Mutations in a minibinder designed against a bacterial RusA family endodeoxyribonuclease

The starting design is a 91-residue minibinder that lays its second strand and second helix against a RusA family crossover junction endodeoxyribonuclease. All structures and binding outcomes here come from computation, and none has been measured.

Target: MTYICQEIKGVPYSKHKRRGKVTAPAEWTQKIIDQTKDLPRVKEACVLNITFLLPPDKFPTDFPYGPDLDNLLKRFLDALNRTIFSETSGKDSCIVSLNVMKTKVESESVAGALLEVLPVSIT

Starting design: MKRKRFREYPIDFEDAETKEELERLIKEKAEEIIKEIKEEFEELSEGDEELKKILDKAYELSAQWIRNRFRFAAKHGIKNVDLKHVIFVEN

Here is the predicted structure of the unmutated complex.
Amino acid sequence: MTYICQEIKGVPYSKHKRRGKVTAPAEWTQKIIDQTKDLPRVKEACVLNITFLLPPDKFPTDFPYGPDLDNLLKRFLDALNRTIFSETSGKDSCIVSLNVMKTKVESESVAGALLEVLPVSIT
Amino acid sequence: MKRKRFREYPIDFEDAETKEELERLIKEKAEEIIKEIKEEFEELSEGDEELKKILDKAYELSAQWIRNRFRFAAKHGIKNVDLKHVIFVEN
């Protein structure tokens, strides 16, 4: 049974950037890969819980708040498919249920994602 | 990634005027979401005892997480929450 509880440091990105530091989204992907590459590989049915920790300039007060949650999730899962889900046929197809939320933190120094993978035991 | 069903809950409590009202609204919304998830898992697992065991456990883990996250939001006066719940129960 594989259990993962990992804080992943870095500023979360959802989309390609056409202006400014256009490498920042790919750098976030690489930070996810680097911080999860040594974690156990998930091969059984699981629940996946993700909290994105967004710095103030990415968590505005307007609704909907900040980067699109679906796009944040897509990039994050694409990275995890190279690491913790890389040894499962269909990659993240072992996820039975996924819960994802975004929340605000005070600065980039504490930005990141909280990752939990919880096995679903049937015995 | 194969996706079966999505429920997204863009939640706005800007009308809350006090911390006590915010806490009440957050807790009520969390329990509403959790109830919807339970009903959906019961529907998906109808007539399949093995799937029901899997989804009952997934429900327990999801409900605990949602309550903890919404409690955190209430404690910190967060009036705006964007939660996404995804189910991947596909053969």

Binder K84, V86 and F88 form backbone hydrogen bonds with target V100, L98 and V96, respectively, adding the binder's strand to the edge of a target sheet. The helix covers the face of that sheet, around target V47, N49, N99, M101 and L118. Each variant is compared with the parent, the best design up to that point.

(1) W65→E + F72→P. Binder W65, in the second helix, lies against target N49, N99, V100 and M101, while F72, further along, makes no lasting contact. Predicted affinity falls sharply, and the complex cannot be modelled with confidence. A charge replacing a large ring and a proline disrupting the helix are both plausible causes.

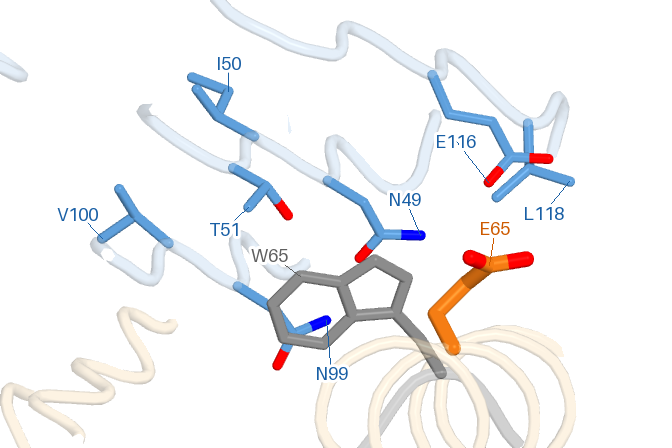
W65→E near target N49, N99 and V100, with the old side chain in gray, the new one in orange and target residues in blue. Here and below, any dashes link polar atoms that lie close in one sampled model; only those that persist from model to model count as bonds in the text.

(2) I11→L. Binder I11, in the first strand, only grazes target F63. Predicted affinity is essentially unchanged. Leucine grazes the same residue, so this peripheral site seems indifferent to the swap, although binder F88 stops packing against target V96.

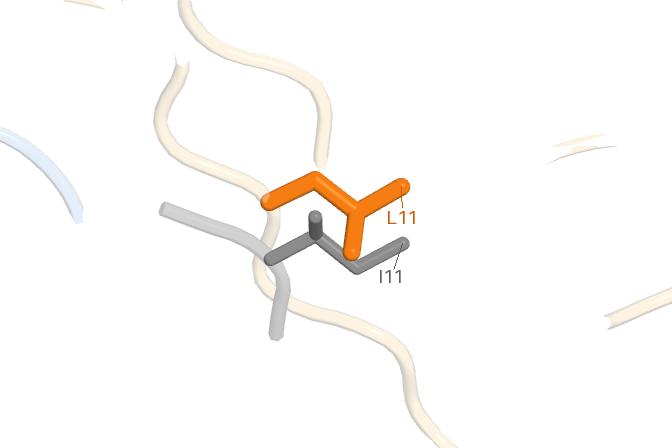
I11→L, with no target residue near enough to be drawn.

(3) V86→P + F88→K. Binder V86 packs against target L98, and F88, just beyond the strand, against I95, V96 and L98; both also make backbone hydrogen bonds. The variant is expected to be a much weaker binder, and has no reliable pose. Proline lacks the amide hydrogen used in strand pairing, and lysine brings charge to a hydrophobic patch. Either could be responsible.

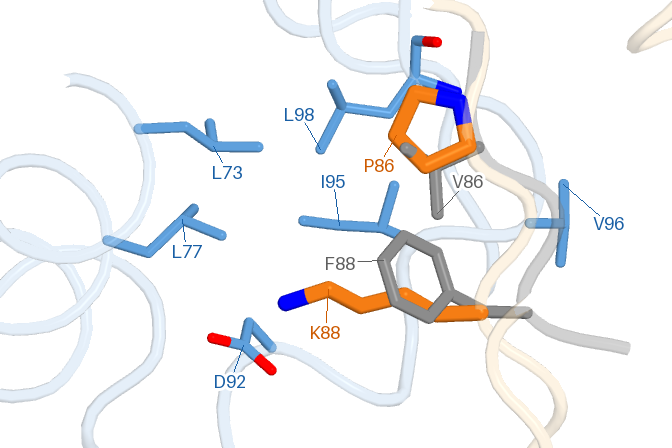
V86→P + F88→K beside target I95, V96 and L98.

(4) A58→M. Binder A58, in the second helix, lightly touches target V47, V96 and S97. By the score this variant is far inferior, and its placement is uncertain. The helix probably sits too close to the sheet here to accommodate methionine.

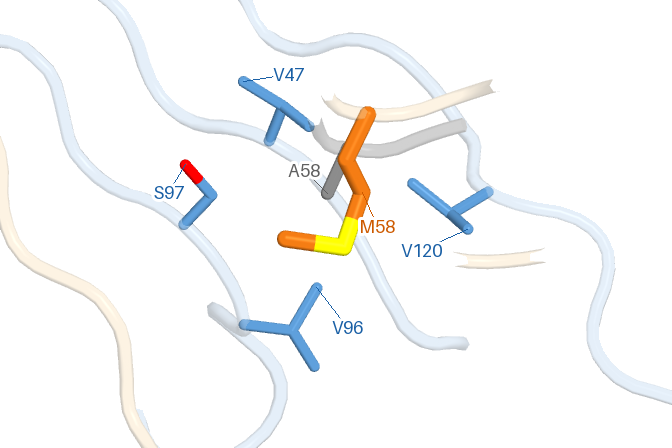
A58→M facing target V47, V96, S97 and V120.

(5) W65→N. This removes the binder ring that covers target N49, N99, V100 and M101. Predicted affinity falls, and no dependable pose emerges. With only one mutation present, the loss belongs to position 65, where a small polar side chain presumably leaves the sheet poorly covered.

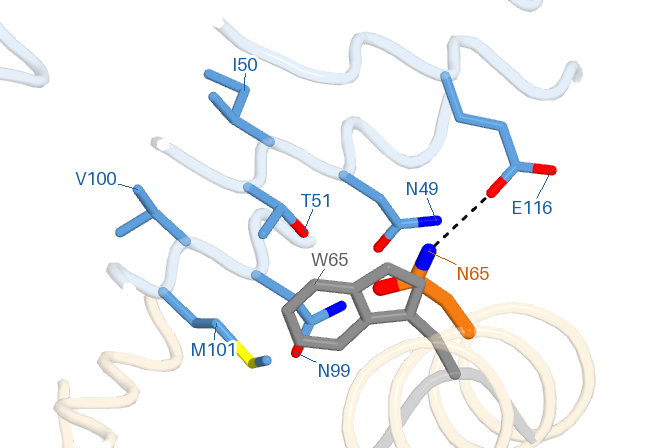
W65→N opposite target N49, N99, V100 and M101.

(6) F72→V. Binder F72 has no persistent partner on the target. The variant is equivalent to the parent by the score. Valine makes no stable contact either, suggesting that the ring adds little to the interface.

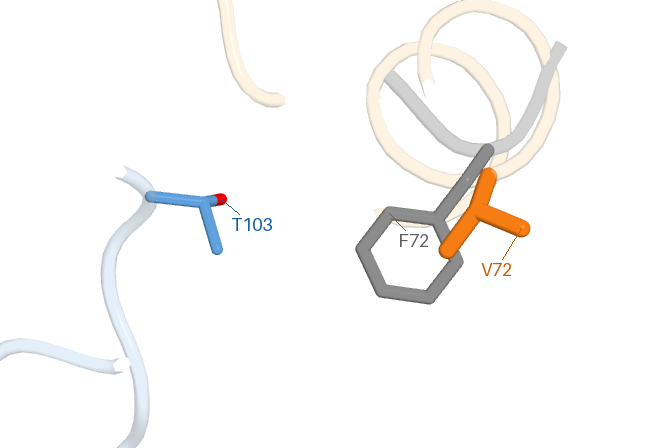
F72→V with target T103.

(7) K57→R + D82→P. Binder K57, in the helix, rests on target V120, and D82, in the strand, forms a salt bridge with target K102. A weaker binder is expected. R57 reaches I122 as well as V120, P82 packs against F59 and K102 without the salt bridge, and binder D12 gains a hydrogen bond to target Y65. Proline may suit the strand poorly, but the two mutations are not separated.

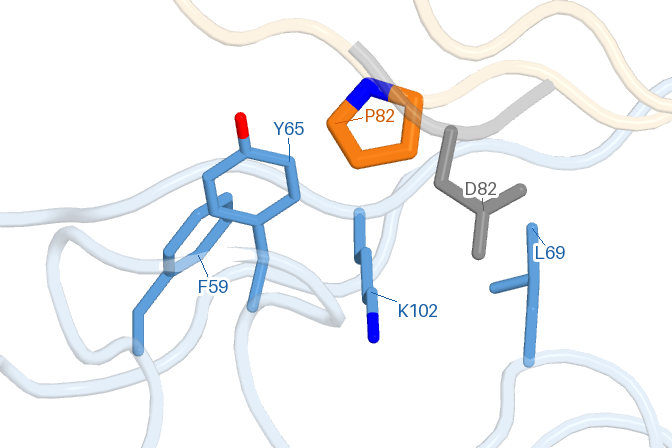
D82→P among target F59, Y65, L69 and K102.

(8) F70→W. Binder F70, in the helix, touches target M101. Predicted affinity falls. Tryptophan does not hold that contact, and the hydrogen bond from binder H85 to target N99 disappears. A ring of different shape may shift the packing between the binder's helix and strand.

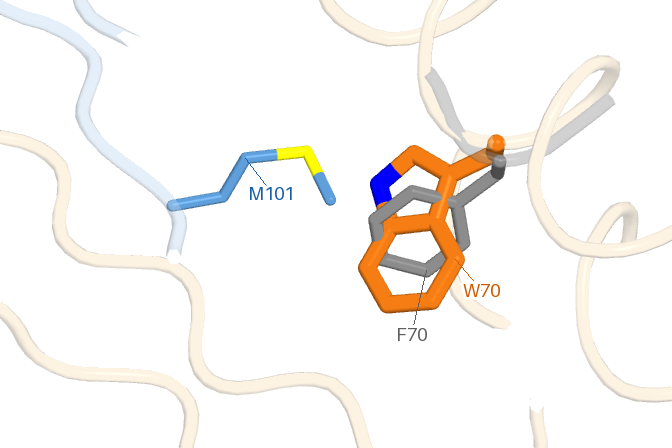
F70→W near target M101.

(9) K57→F + F70→M. These binder positions contact target V120 and M101, respectively. The variant is inferior by the score. F57 stays on V120, but M70 leaves M101, and binder H85 loses its hydrogen bond to N99 and F88 its packing on V96. The resemblance to variant 8 points to position 70, without excluding an effect of F57.

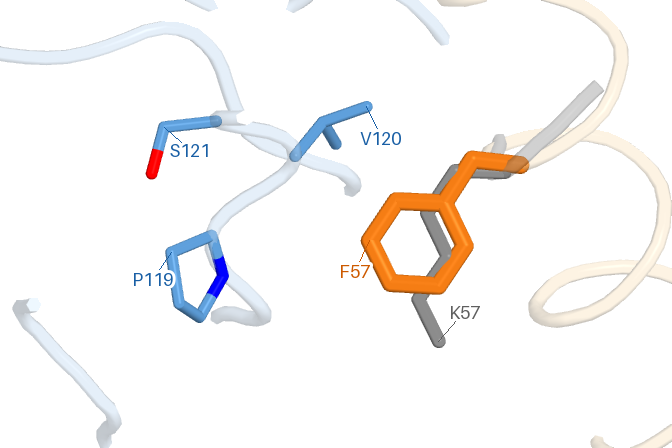
K57→F beside target P119, V120 and S121.

(10) W65→N + N80→Y. Binder W65 spans the sheet around target N49 and N99, whereas N80, in the strand, only brushes target F59 and T61. Predicted affinity falls, and the model cannot place the binder reliably. This matches W65→N alone, so tyrosine offers no evident rescue.

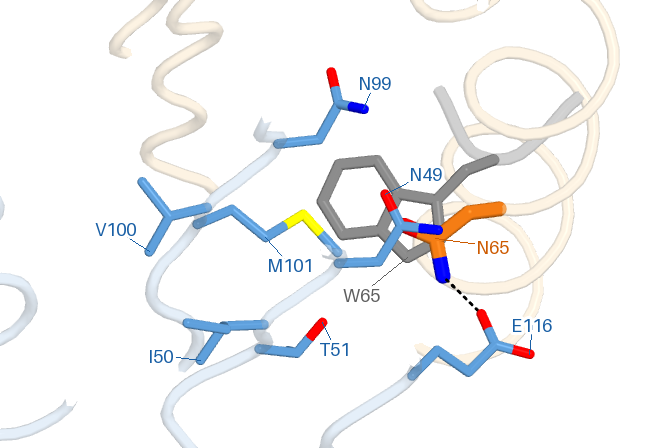
W65→N over target N49, N99, V100 and M101.

(11) F72→R. The phenylalanine at this binder helix position makes no sustained target contact. The variant is expected to be a stronger binder and becomes the parent. Arginine finds no steady partner either, so contacts do not explain the gain. Since valine was neutral, a charged, helix-favoring residue may simply suit the binder itself better.

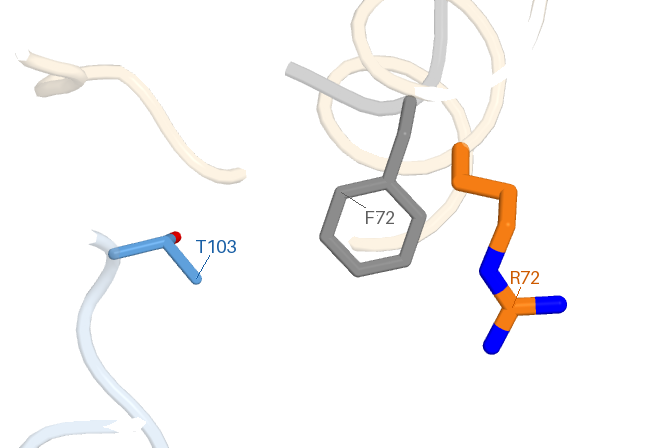
F72→R with target T103.

(12) V81→F + H85→N. In the binder's strand, V81 packs against target M101 and H85 hydrogen-bonds to target N99. Predicted affinity rises, and both mutations are carried forward. F81 and N85 keep those contacts, and binder V86 gains a backbone hydrogen bond to target S97. The larger ring may cover M101 better, or asparagine may ease strand pairing; neither is tested alone. The salt bridge from binder D82 to target K102 is lost, so it appears dispensable.

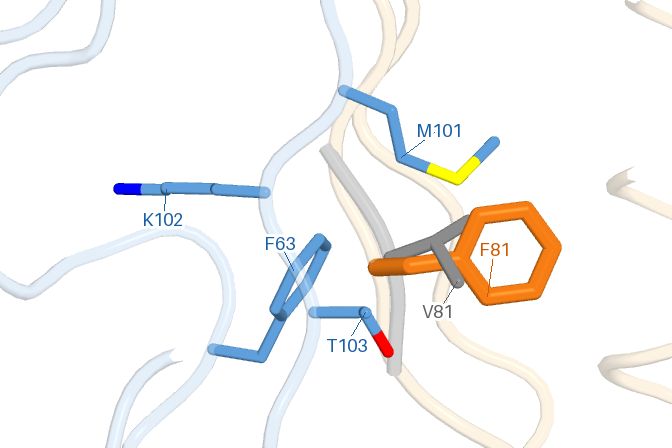
V81→F near target F63, M101, K102 and T103.

(13) W65→F. Binder W65 contacts target N49, N99, V100 and M101. This variant is superior by the score and replaces the parent. F65 retains only N49 and N99, and binder F70 and L83 leave M101, but binder K2 and F41 now reach target S93 and S97. The smaller ring perhaps lets the binder settle differently while preserving the flat, nonpolar cover that glutamate and asparagine cannot supply.

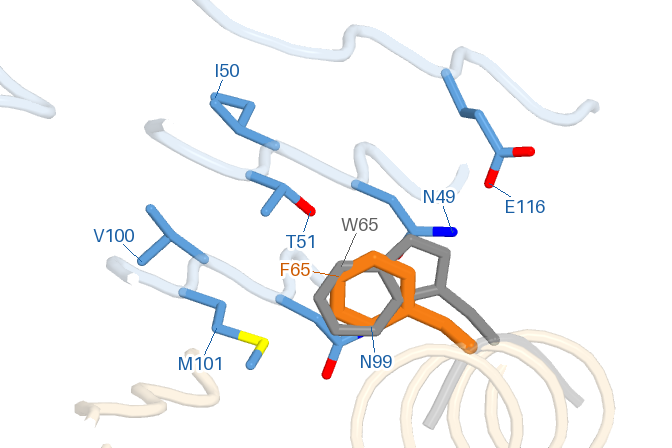
F65, from W65→F, facing target N49, N99, V100 and M101.

(14) F81→P. Binder F81 lies against target M101 and T103. Predicted affinity falls steeply. Proline keeps only M101; binder F70 returns to M101 and I78 meets target F59, while K2 and F41 lose S93 and S97. Removing the ring and constraining the strand's backbone probably both contribute.

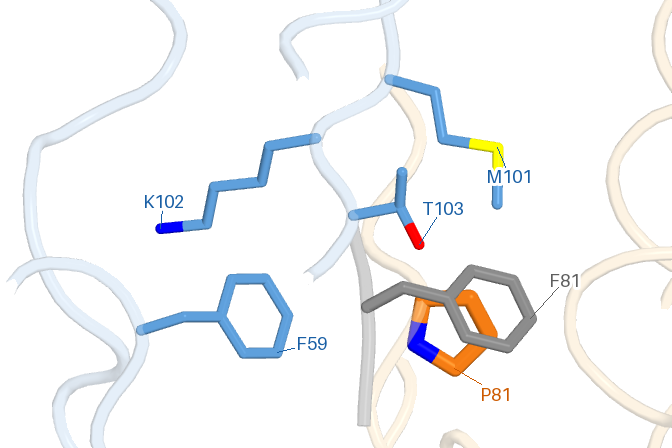
F81→P near target F59, M101, K102 and T103.

(15) K84→P. Binder K84 packs against target D70 and V100, with a salt bridge to the former and a backbone hydrogen bond to the latter. A far weaker binder is expected, and no trustworthy pose is found. Proline removes both the charge and the backbone amide hydrogen, and likely breaks the pairing of the strands.

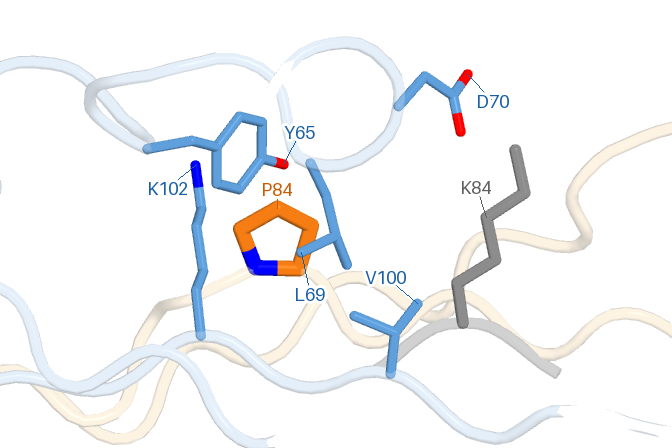
K84→P laid onto the parent's pose, near target L69, D70, V100 and K102.

(16) K84→G. The same binder lysine, paired with target D70 by charge and V100 by backbone, loses its whole side chain. Predicted affinity rises, and the mutation is kept. G84 preserves the backbone bond, binder F6 now packs against target L69 and D70, and binder K53 reaches target I122. Hydrogen bonds from binder K2 to S93 and V86 to S97 are lost. Glycine plausibly makes room for F6, and the contrast with proline suggests that the backbone matters more here than the salt bridge.

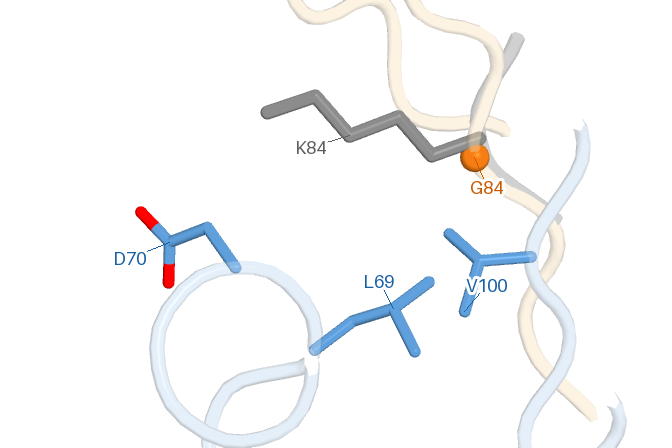
K84→G beside target L69, D70 and V100.

The best design is variant 16, which carries W65→F + F72→R + V81→F + K84→G + H85→N. It is expected to be a much stronger binder than the starting design, and its interface is modelled with confidence.

Final design: MKRKRFREYPIDFEDAETKEELERLIKEKAEEIIKEIKEEFEELSEGDEELKKILDKAYELSAQFIRNRFRRAAKHGIKNFDLGNVIFVEN

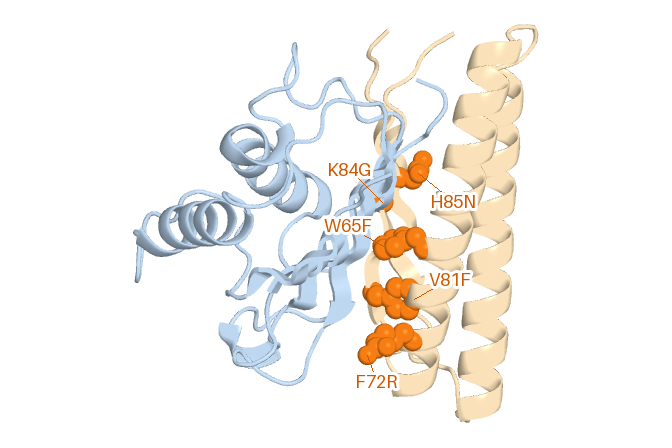
The final complex, with the target in pale blue, the binder in pale orange and the side chains that differ from the start as orange spheres.

The predictions favor a binder that extends the target's sheet, with binder positions 82, 84, 86 and 88 bonding through the backbone to target K102, V100, L98 and V96. In the best model, hydrophobic side chains flank this pairing: F81 on target M101 and T103, V86 on L98, F88 on I95 through L98, and F6 on L69, L73 and V100, with glycine at 84 apparently leaving it room. Binder S62 and N85 supply hydrogen bonds to target N99.

Along the helix, the predictions favor phenylalanine at 65 and 70, a small residue at 58 and arginine at 72, while I54 and L61 provide nonpolar contact with target V96, V120, V47 and L118. They disfavor proline in the pairing strand, bulk at 58 and small polar or acidic residues at 65. The salt bridges to target D70 and K102 appear expendable.